# A nanobody against a Paenibacillus spike base protein

The surface covered by this nanobody consisted of short strands and the loops around them. It offered an exposed strand edge, a small cluster of polar side chains and a hydrophobic patch. The target was a Paenibacillus spike base protein of the RCAP_Rcc01079 family, or possibly one domain of it.

Target sequence: MSTRMSSRLDPLPVKQASDYVAVTPSDTADLPDGKCVGIYCGVGGDVAVVSPSGNAVTIKAVPAGVPLFLPAKRIKATGTTATNILALY

Starting nanobody: DVQLVESGGGLVQPGGSLRLSCAASGFTFSRYMMGWFRQAPGKEREFIGAISYVGNIEFYAVSEWGRFTISRDNSKNTLYLQMNSLRPEDTAVYYCAADRGPYGVEAEDYDYWGQGTLVTVSS

In silico complex, binder last:
């Protein structure tokens, strides 16, 4: 069976990070450990990211203390008001 | 029989506003991340914005800074896009899309798609 389809009967599988690394947001440098699988903010706010394919996206009002599972290759300084940011791997 | 049906497109003058709607059926709307994309003639489909399944986290393409607002009403199974300060380069077919996961900034991440609604901004 090679059919791929979304199932909505159960919650999505729990995403788990293997590691987390403190982020210094940068408009010019990608994350030094490569693209992350998520982010986590100690102080909530907006987070400006660049996706692995290069899309620049602002995530508005990211709550503190809650992992957000979104891949990113860069966390930008411009547009980011959240602080104490961790990249999840 | 999943359906996403966009409405609210039309002709608008530069500087004007439009509110697009996307009516969803055939799936549990409140369990999906919803997104808006657009495709201008001769261009690739472009991410505009997305909203988490409960509506507490909003994602915006930086190019649309401050002009567009995404929202959803889970009681009506409807996604919205408020577009302000429209410009001729906003002319495109606008698509709503649904994604079971929180990773919805790429077109490839979305499982279900509407047929689109045309927005024309005259110059």
């Amino acid at each position: 069976m090679s059919t791929r389809m979304s199932s909505r009967l159960d919650p999505l599988p729990v995403k788990q990070a293997s590691d987390y690394v403190a982020v210094t947001p940068s408009d010019t440098a990608d994350l030094p450990d490569g693209k992350c699988v998520g982010i986590y903010c100690g102080v909530g706010g907006d987070v400006a990211v660049v996706s692995p394919s290069g899309n620049a996206v602002t995530i508005k009002a990211v709550p503190a203390g809650v992992p957000l599972f979104l891949p990113a290759k860069r966390i930008k300084a411009t547009g980011t008001t959240a602080t104490n940011i961790l990249a999840l791997y | 029989d999943v359906q996403l049906v966009e409405s609210g497109g039309g002709l608008v003058q530069p500087g004007g506003s439009l509110r697009l709607s996307c009516a969803a059926s055939g799936f549990t709307f409140s369990r999906y991340m919803m997104g808006w994309f657009r495709q201008a003639p001769g261009k690739e489909r472009e991410f505009i914005g997305a909203i988490s399944y409960v509506g507490n986290i909003e994602f915006y393409a930086v190019s649309e800074w401050g002009r567009f607002t995404i929202s959803r009403d889970n009681s009506k199974n409807t996604l919205y896009l408020q577009m302000n300060s429209l410009r001729p380069e906003d002319t495109a077919v606008y698509y709503c899309a649904a994604d079971r996961g929180p990773y919805g900034v790429e077109a490839e991440d979305y499982d279900y798609w509407g047929q689109g609604t045309l927005v024309t901004v005259s110059s």

All structures and binding outcomes described here came from computation, and none was measured. Numbering runs sequentially along each chain and follows no antibody scheme.

At the start, the binder's E58, Y60 and V62 made backbone hydrogen bonds with target K60, T58 and A56. Binder F47, F59, Y103 and V105 covered the hydrophobic patch of target V57, I59, L68, F69 and L70, while binder E106 reached the polar cluster of target S51, S53 and N55. A script made each variant by placing replacements in the parent sequence, meaning the best nanobody so far.

1. The first variant changed R to K at position 31 in CDR1 and Y to T at position 112 in CDR3. Neither original residue had a steady contact with the target. The predicted effect was neutral, and the parent sequence was kept. The new side chains also stayed off the target, which probably explains the indifference, although binder E58 stopped resting against target K60.

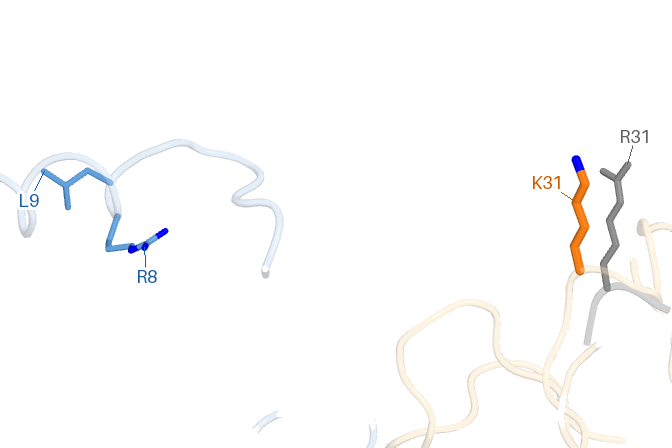
R to K at position 31 is shown with target R8 and L9, with the old side chain in gray, the new one in orange and target residues in blue. In every panel, a dashed line is a polar contact in that particular model; the text counts only contacts that most of the models share.

2. Two CDR3 replacements came together: R to A at position 100, which had no lasting contact, and Y to G at position 103, whose ring lay against target F69 and L70. The predicted effect was strongly negative, and no reliable binding pose emerged. Removing an aromatic ring from the hydrophobic patch was a plausible cause, though the arginine may have mattered too.

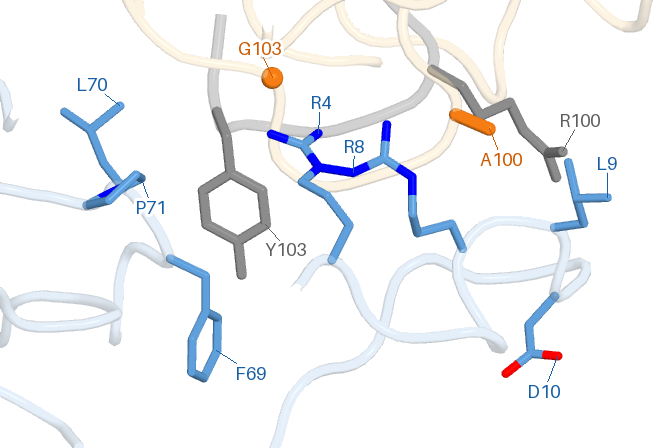
Y to G at position 103 and R to A at position 100, with target R8, D10, F69 and L70.

3. This variant paired R to E at position 31, outside the contacts, with Y to F at position 103, which touched target F69 and L70. It had a large negative predicted effect and left the complex uncertain. Phenylalanine keeps the ring and lacks only the hydroxyl, so that group, the charge reversal in CDR1 or both could have been responsible.

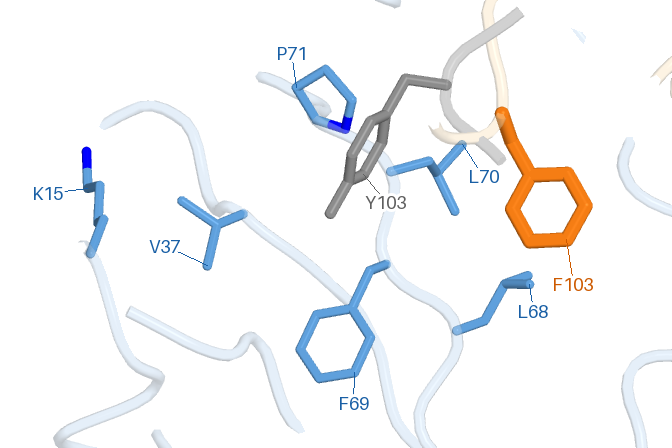
Y to F at position 103, with target L68, F69, L70 and P71.

4. Next came F to W at position 59 in CDR2 and R to Y at position 100. The phenylalanine sat among target V57, I59, L68 and L70, whereas the arginine had no steady partner. The predicted effect was sharply negative. The nanobody could not be placed with confidence, perhaps because tryptophan was too bulky for a site that suited a single ring.

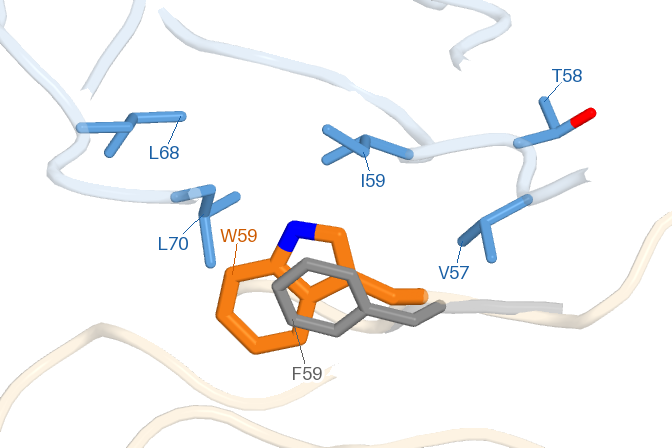
F to W at position 59, with target V57, I59, L68 and L70.

5. F to Y at position 59 altered the same hydrophobic contact, alongside Y to I at position 112, which lay off the interface. Together they had a strongly negative predicted effect, with no dependable pose. A hydroxyl is costly to bury among nonpolar side chains, which may explain the result, but the two replacements were not separated.

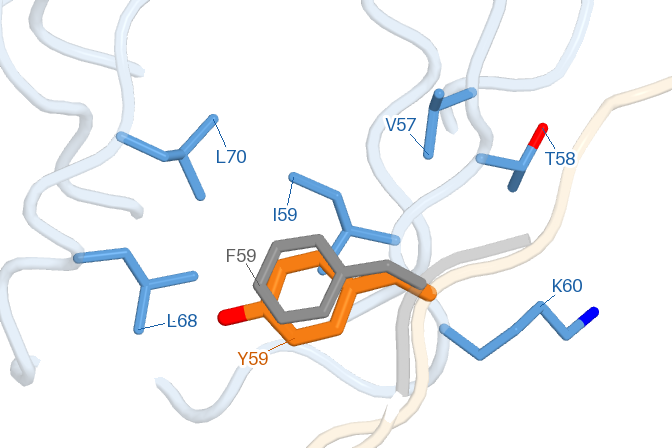
F to Y at position 59, with target V57, I59, L68 and L70.

6. The replacements were T to D at position 28, Y to N at position 32 and Y to M at position 103. Of the old residues, only Y103 touched the target, at F69 and L70. The predicted effect was negative by a wide margin, and the binding mode was unresolved. Flexible methionine may have been a poor substitute for a flat ring, or CDR1 may have changed shape.

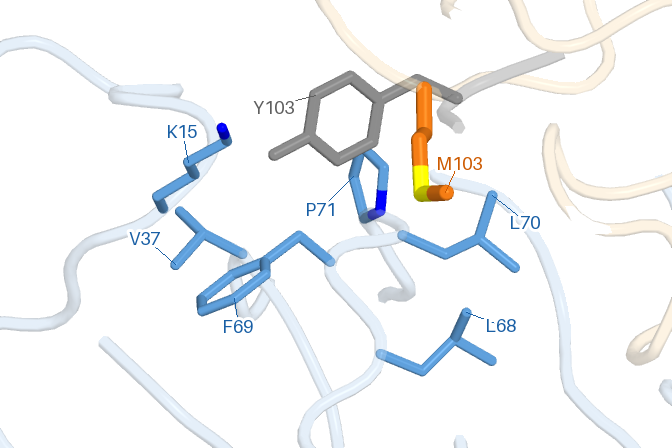
Y to M at position 103, with target L68, F69, L70 and P71.

7. This variant combined D to F at position 99, which had no steady contact, with E to D at position 106, which hydrogen-bonded to target S51, S53 and N55. The predicted effect was strongly positive, and both replacements entered the parent sequence. D106 kept those bonds, settled against target S53 and also bonded to its backbone. Binder E108 gained a hydrogen bond to the same serine, while binder F59 lost touch with target L70. The shorter acid probably fitted the polar cluster more closely, although F99, still off the target, could have helped indirectly.

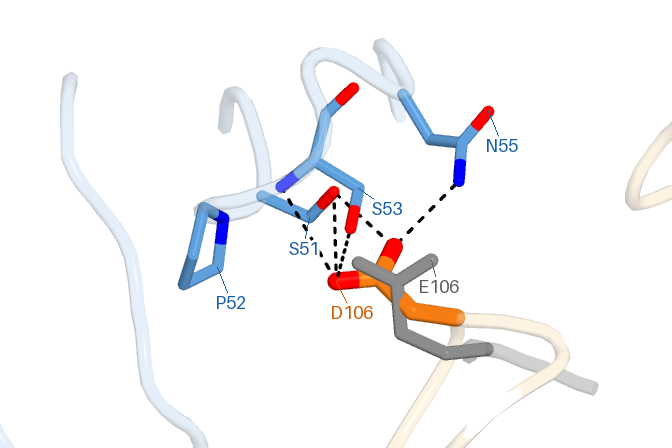
E to D at position 106, with target S51, P52, S53 and N55.

8. The new parent sequence received E to T at position 58, P to T at position 102 and G to A at position 104. E58 had leaned on target K60 and bonded to its backbone, P102 had met target F69, and G104 had grazed target L70. The predicted effect was heavily negative. With no trustworthy pose and changes in both CDR2 and CDR3, the cause could not be located.

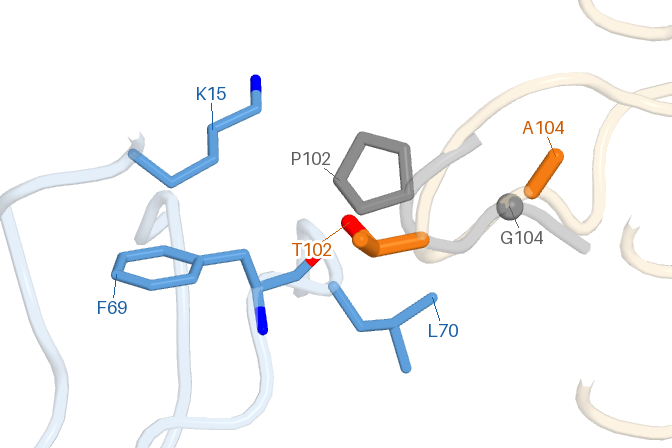
P to T at position 102 and G to A at position 104, overlaid on the earlier design's pose, with target K15, F69 and L70.

9. E to R at position 58, F to I at position 59 and G to I at position 104 were tried together. The glutamate had engaged target K60, the phenylalanine target V57 and I59, and the glycine, faintly, target L70. A large negative predicted effect followed, without a credible complex. Placing a positive charge beside a lysine and removing an aromatic ring were both plausible causes.

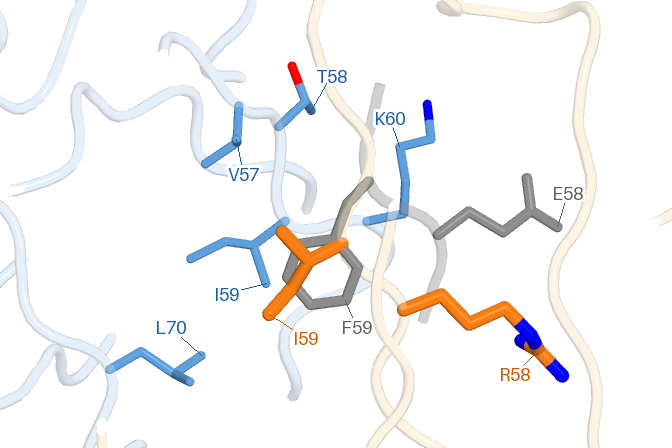
F to I at position 59 and E to R at position 58, with target V57, I59, K60 and L70.

10. Within CDR3, this variant changed P to Y at position 102, Y to F at position 103 and D to E at position 106. P102 had touched target F69, Y103 had covered target L68, F69 and L70, and D106 had held the polar cluster. The predicted effect was strongly negative, and the pose became uncertain. The hydrophobic and polar contacts may both have been disturbed.

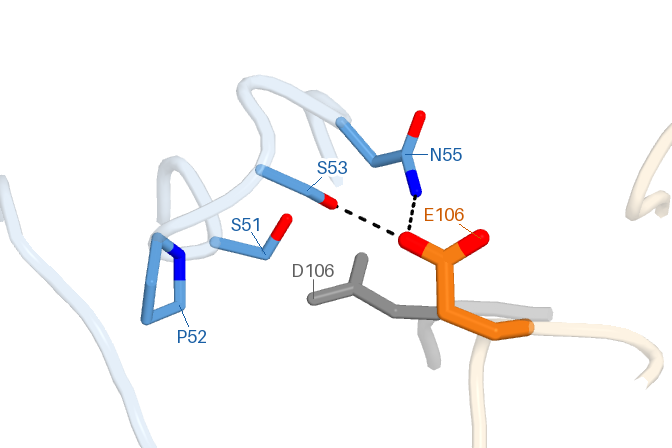
D to E at position 106, with target S51, P52, S53 and N55.

11. Y to F at position 103 and D to E at position 106 were then tried as a pair, altering the same contacts with the hydrophobic patch and polar cluster. Again the predicted effect was strongly negative, with no reliable pose, so the loss did not require replacing P102. The starting nanobody had held a pose with E106, which cast suspicion on the missing tyrosine hydroxyl, though no hydrogen bond to the target explained its importance.

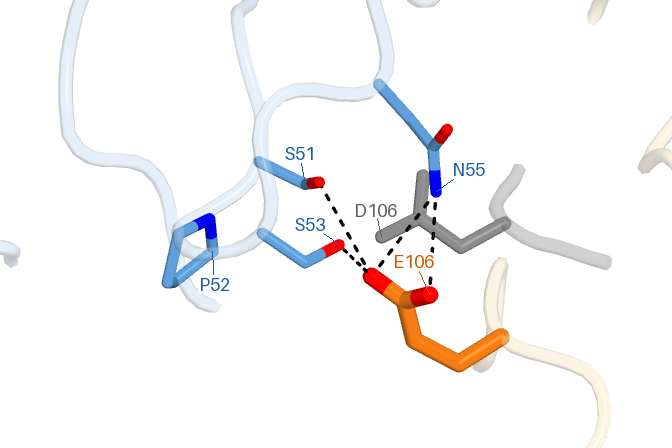
D to E at position 106, alongside target S51, S53 and N55.

12. This variant changed E to A at position 58, beside target K60, and V to A at position 105, which rested on target V57. The predicted effect was negative and large. No convincing complex formed. Alanine can still make backbone hydrogen bonds, so the likelier losses were the valine's hydrophobic contact or the glutamate's attraction to the lysine.

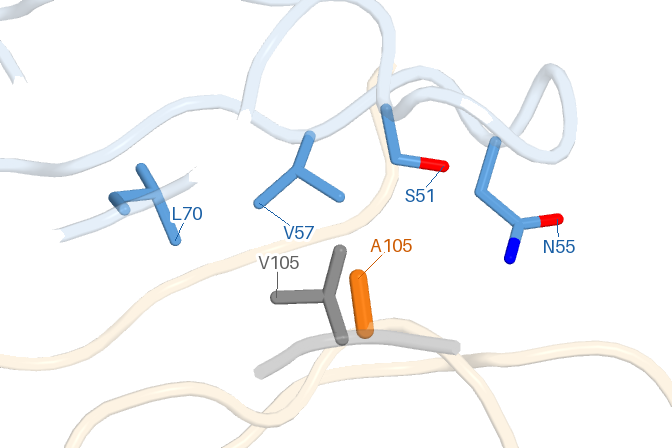
V to A at position 105, with target S51, N55, V57 and L70.

13. The replacements were I to F at position 57, F to Y at position 59 and V to N at position 105. I57 had touched target P63, F59 target V57 and I59, and V105 target V57. Their combined predicted effect was severely negative, leaving the nanobody's placement in doubt. Polar groups around target V57 were probably unfavorable, and the added bulk at position 57 may have contributed.

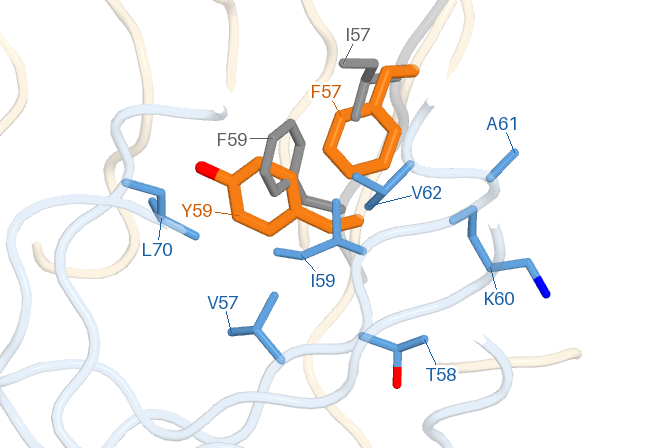
I to F at position 57 and F to Y at position 59, overlaid on the earlier design's pose, with target V57, I59, K60 and V62.

14. I to V at position 57 shortened the side chain on target P63, and D to T at position 106 replaced the acid bonded to target S51, S53 and N55. The predicted effect was strongly negative, with no settled pose. Threonine cannot reproduce the hydrogen bonding of a carboxylate, making it the likelier cause, although it was not tested alone.

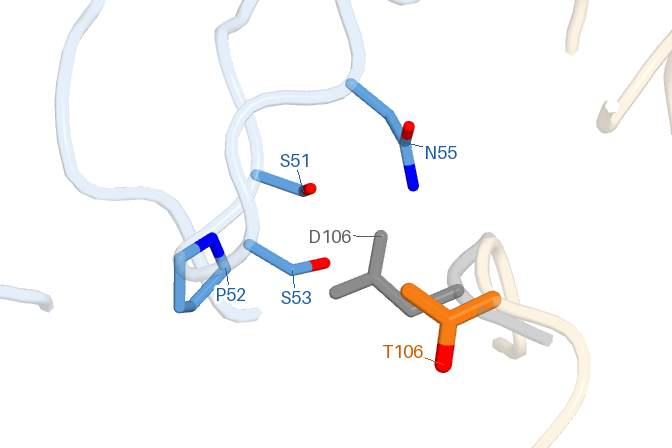
D to T at position 106, with target S51, P52, S53 and N55.

15. This variant joined I to P at position 57, which contacted target P63, with G to R at position 104, which only brushed target L70. The predicted effect was plainly negative, though a pose survived. P57 lay against target I59 and L68, and R104 reached target P71. Binder F59 regained target L70 and binder Y103 formed a backbone hydrogen bond with target F69, but binder E58 no longer leaned on target K60. The new contacts did not explain the decline, though proline may have strained CDR2.

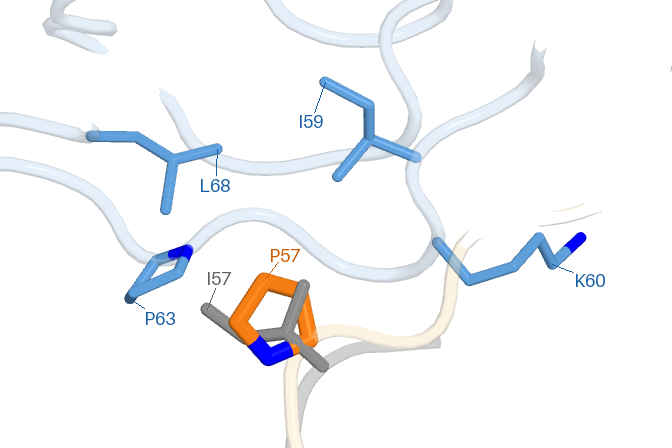
I to P at position 57, with target I59, K60, P63 and L68.

16. Next were P to L at position 102, V to W at position 105 and D to G at position 106. The old residues had met target F69, target V57 and the polar cluster, respectively. The predicted effect was steeply negative, and no arrangement could be trusted. Losing the carboxylate while adding a large ring next to it probably disrupted this end of the interface.

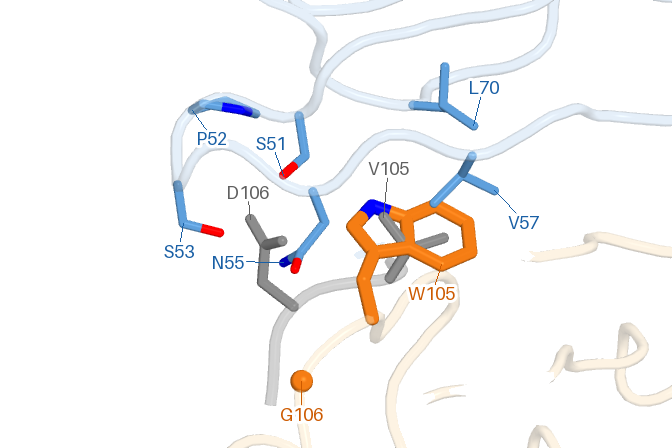
V to W at position 105 and D to G at position 106, with target S51, S53, N55 and V57.

17. This variant changed F to Y at position 59, V to L at position 105 and E to M at position 108. F59 had touched target V57 and I59, V105 had touched target V57, and E108 had bonded to target S53. The predicted effect was strongly negative, although the complex remained defined. Y59 kept the old contacts, and binder I57 gained target L68. L105 shifted to target S51 and L70, with a backbone hydrogen bond to target N55. M108 had no steady partner, and binder D106 lost its bond to the backbone of target S53. The thinner network around that serine was a likely reason.

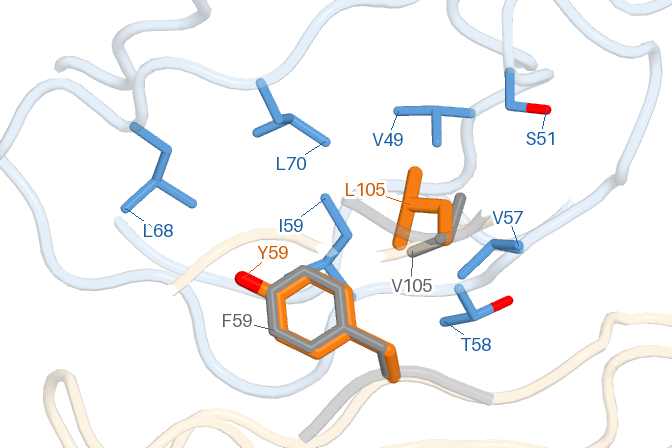
V to L at position 105 and F to Y at position 59, with target S51, V57, I59 and L70.

18. G to A at position 104 came with V to P at position 105. The glycine had skimmed target L70, and the valine had sat on target V57. For this pair the predicted effect was strongly negative, with no clear binding mode. Both replacements restrict the backbone, so CDR3 may have struggled to present the neighboring Y103 and D106.

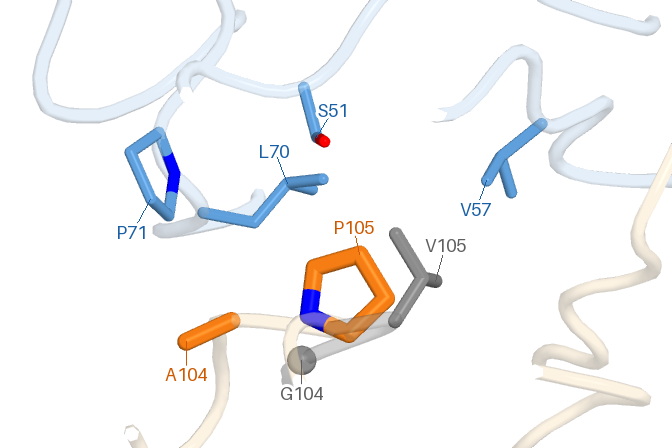
V to P at position 105 and G to A at position 104, with target S51, V57, L70 and P71.

19. The replacements were R to G at position 31, G to F at position 101 and P to G at position 102. Only the proline had made a steady contact, with target F69. The predicted effect was positive, and the variant became the parent sequence. F101 lightly brushed target P11 and L12, neither new glycine held a contact, and binder F59 regained target L70. These modest changes did not fully explain the gain. CDR3 may have settled more comfortably, but no single replacement could be credited.

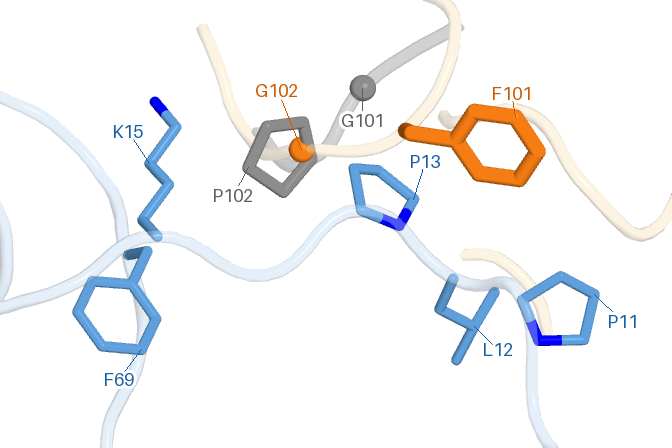
G to F at position 101 and P to G at position 102, with target P11, L12, P13 and F69.

The best design overall was variant 19. It carried D to F at position 99 and E to D at position 106 from variant 7, plus its own replacements at positions 31, 101 and 102. Relative to the starting nanobody, the predicted effect was strongly positive, and the interface was modelled with confidence.

Final nanobody: DVQLVESGGGLVQPGGSLRLSCAASGFTFSGYMMGWFRQAPGKEREFIGAISYVGNIEFYAVSEWGRFTISRDNSKNTLYLQMNSLRPEDTAVYYCAAFRFGYGVDAEDYDYWGQGTLVTVSS

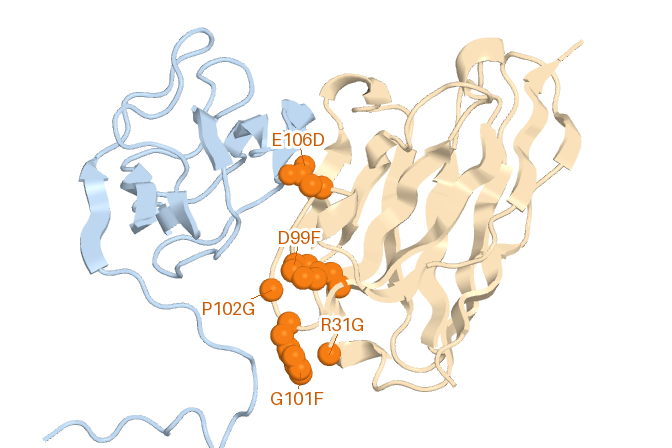
The whole final complex, with the target in pale blue, the binder in pale orange and the side chains that differ from the start as orange spheres.

The predictions favored a binder that paired with the target's strand edge, covered its hydrophobic patch and bonded closely to its polar cluster. Binder E58, Y60 and V62 supplied the backbone pairing. Nonpolar side chains at binder positions 47, 59 and 105 gathered around target V57, with phenylalanine preferred at 59 and valine at 105. Binder I57 met target P63, and tyrosine at position 103 covered target L68, F69 and L70. At the polar cluster, the favored arrangement was a short aspartate at position 106, supported by glutamate at 108.

Binder positions 31, 99, 101 and 102 had room for change. The predictions disfavored every variant that replaced binder I57, E58, F59, Y103, G104, V105 or E108, or gave up D106, although these replacements always came in combinations and their individual costs remained uncertain. The changes to avoid therefore included polar groups against target V57, fewer hydrogen bonds around target S53, and even the seemingly mild exchange of phenylalanine and tyrosine at binder positions 59 and 103.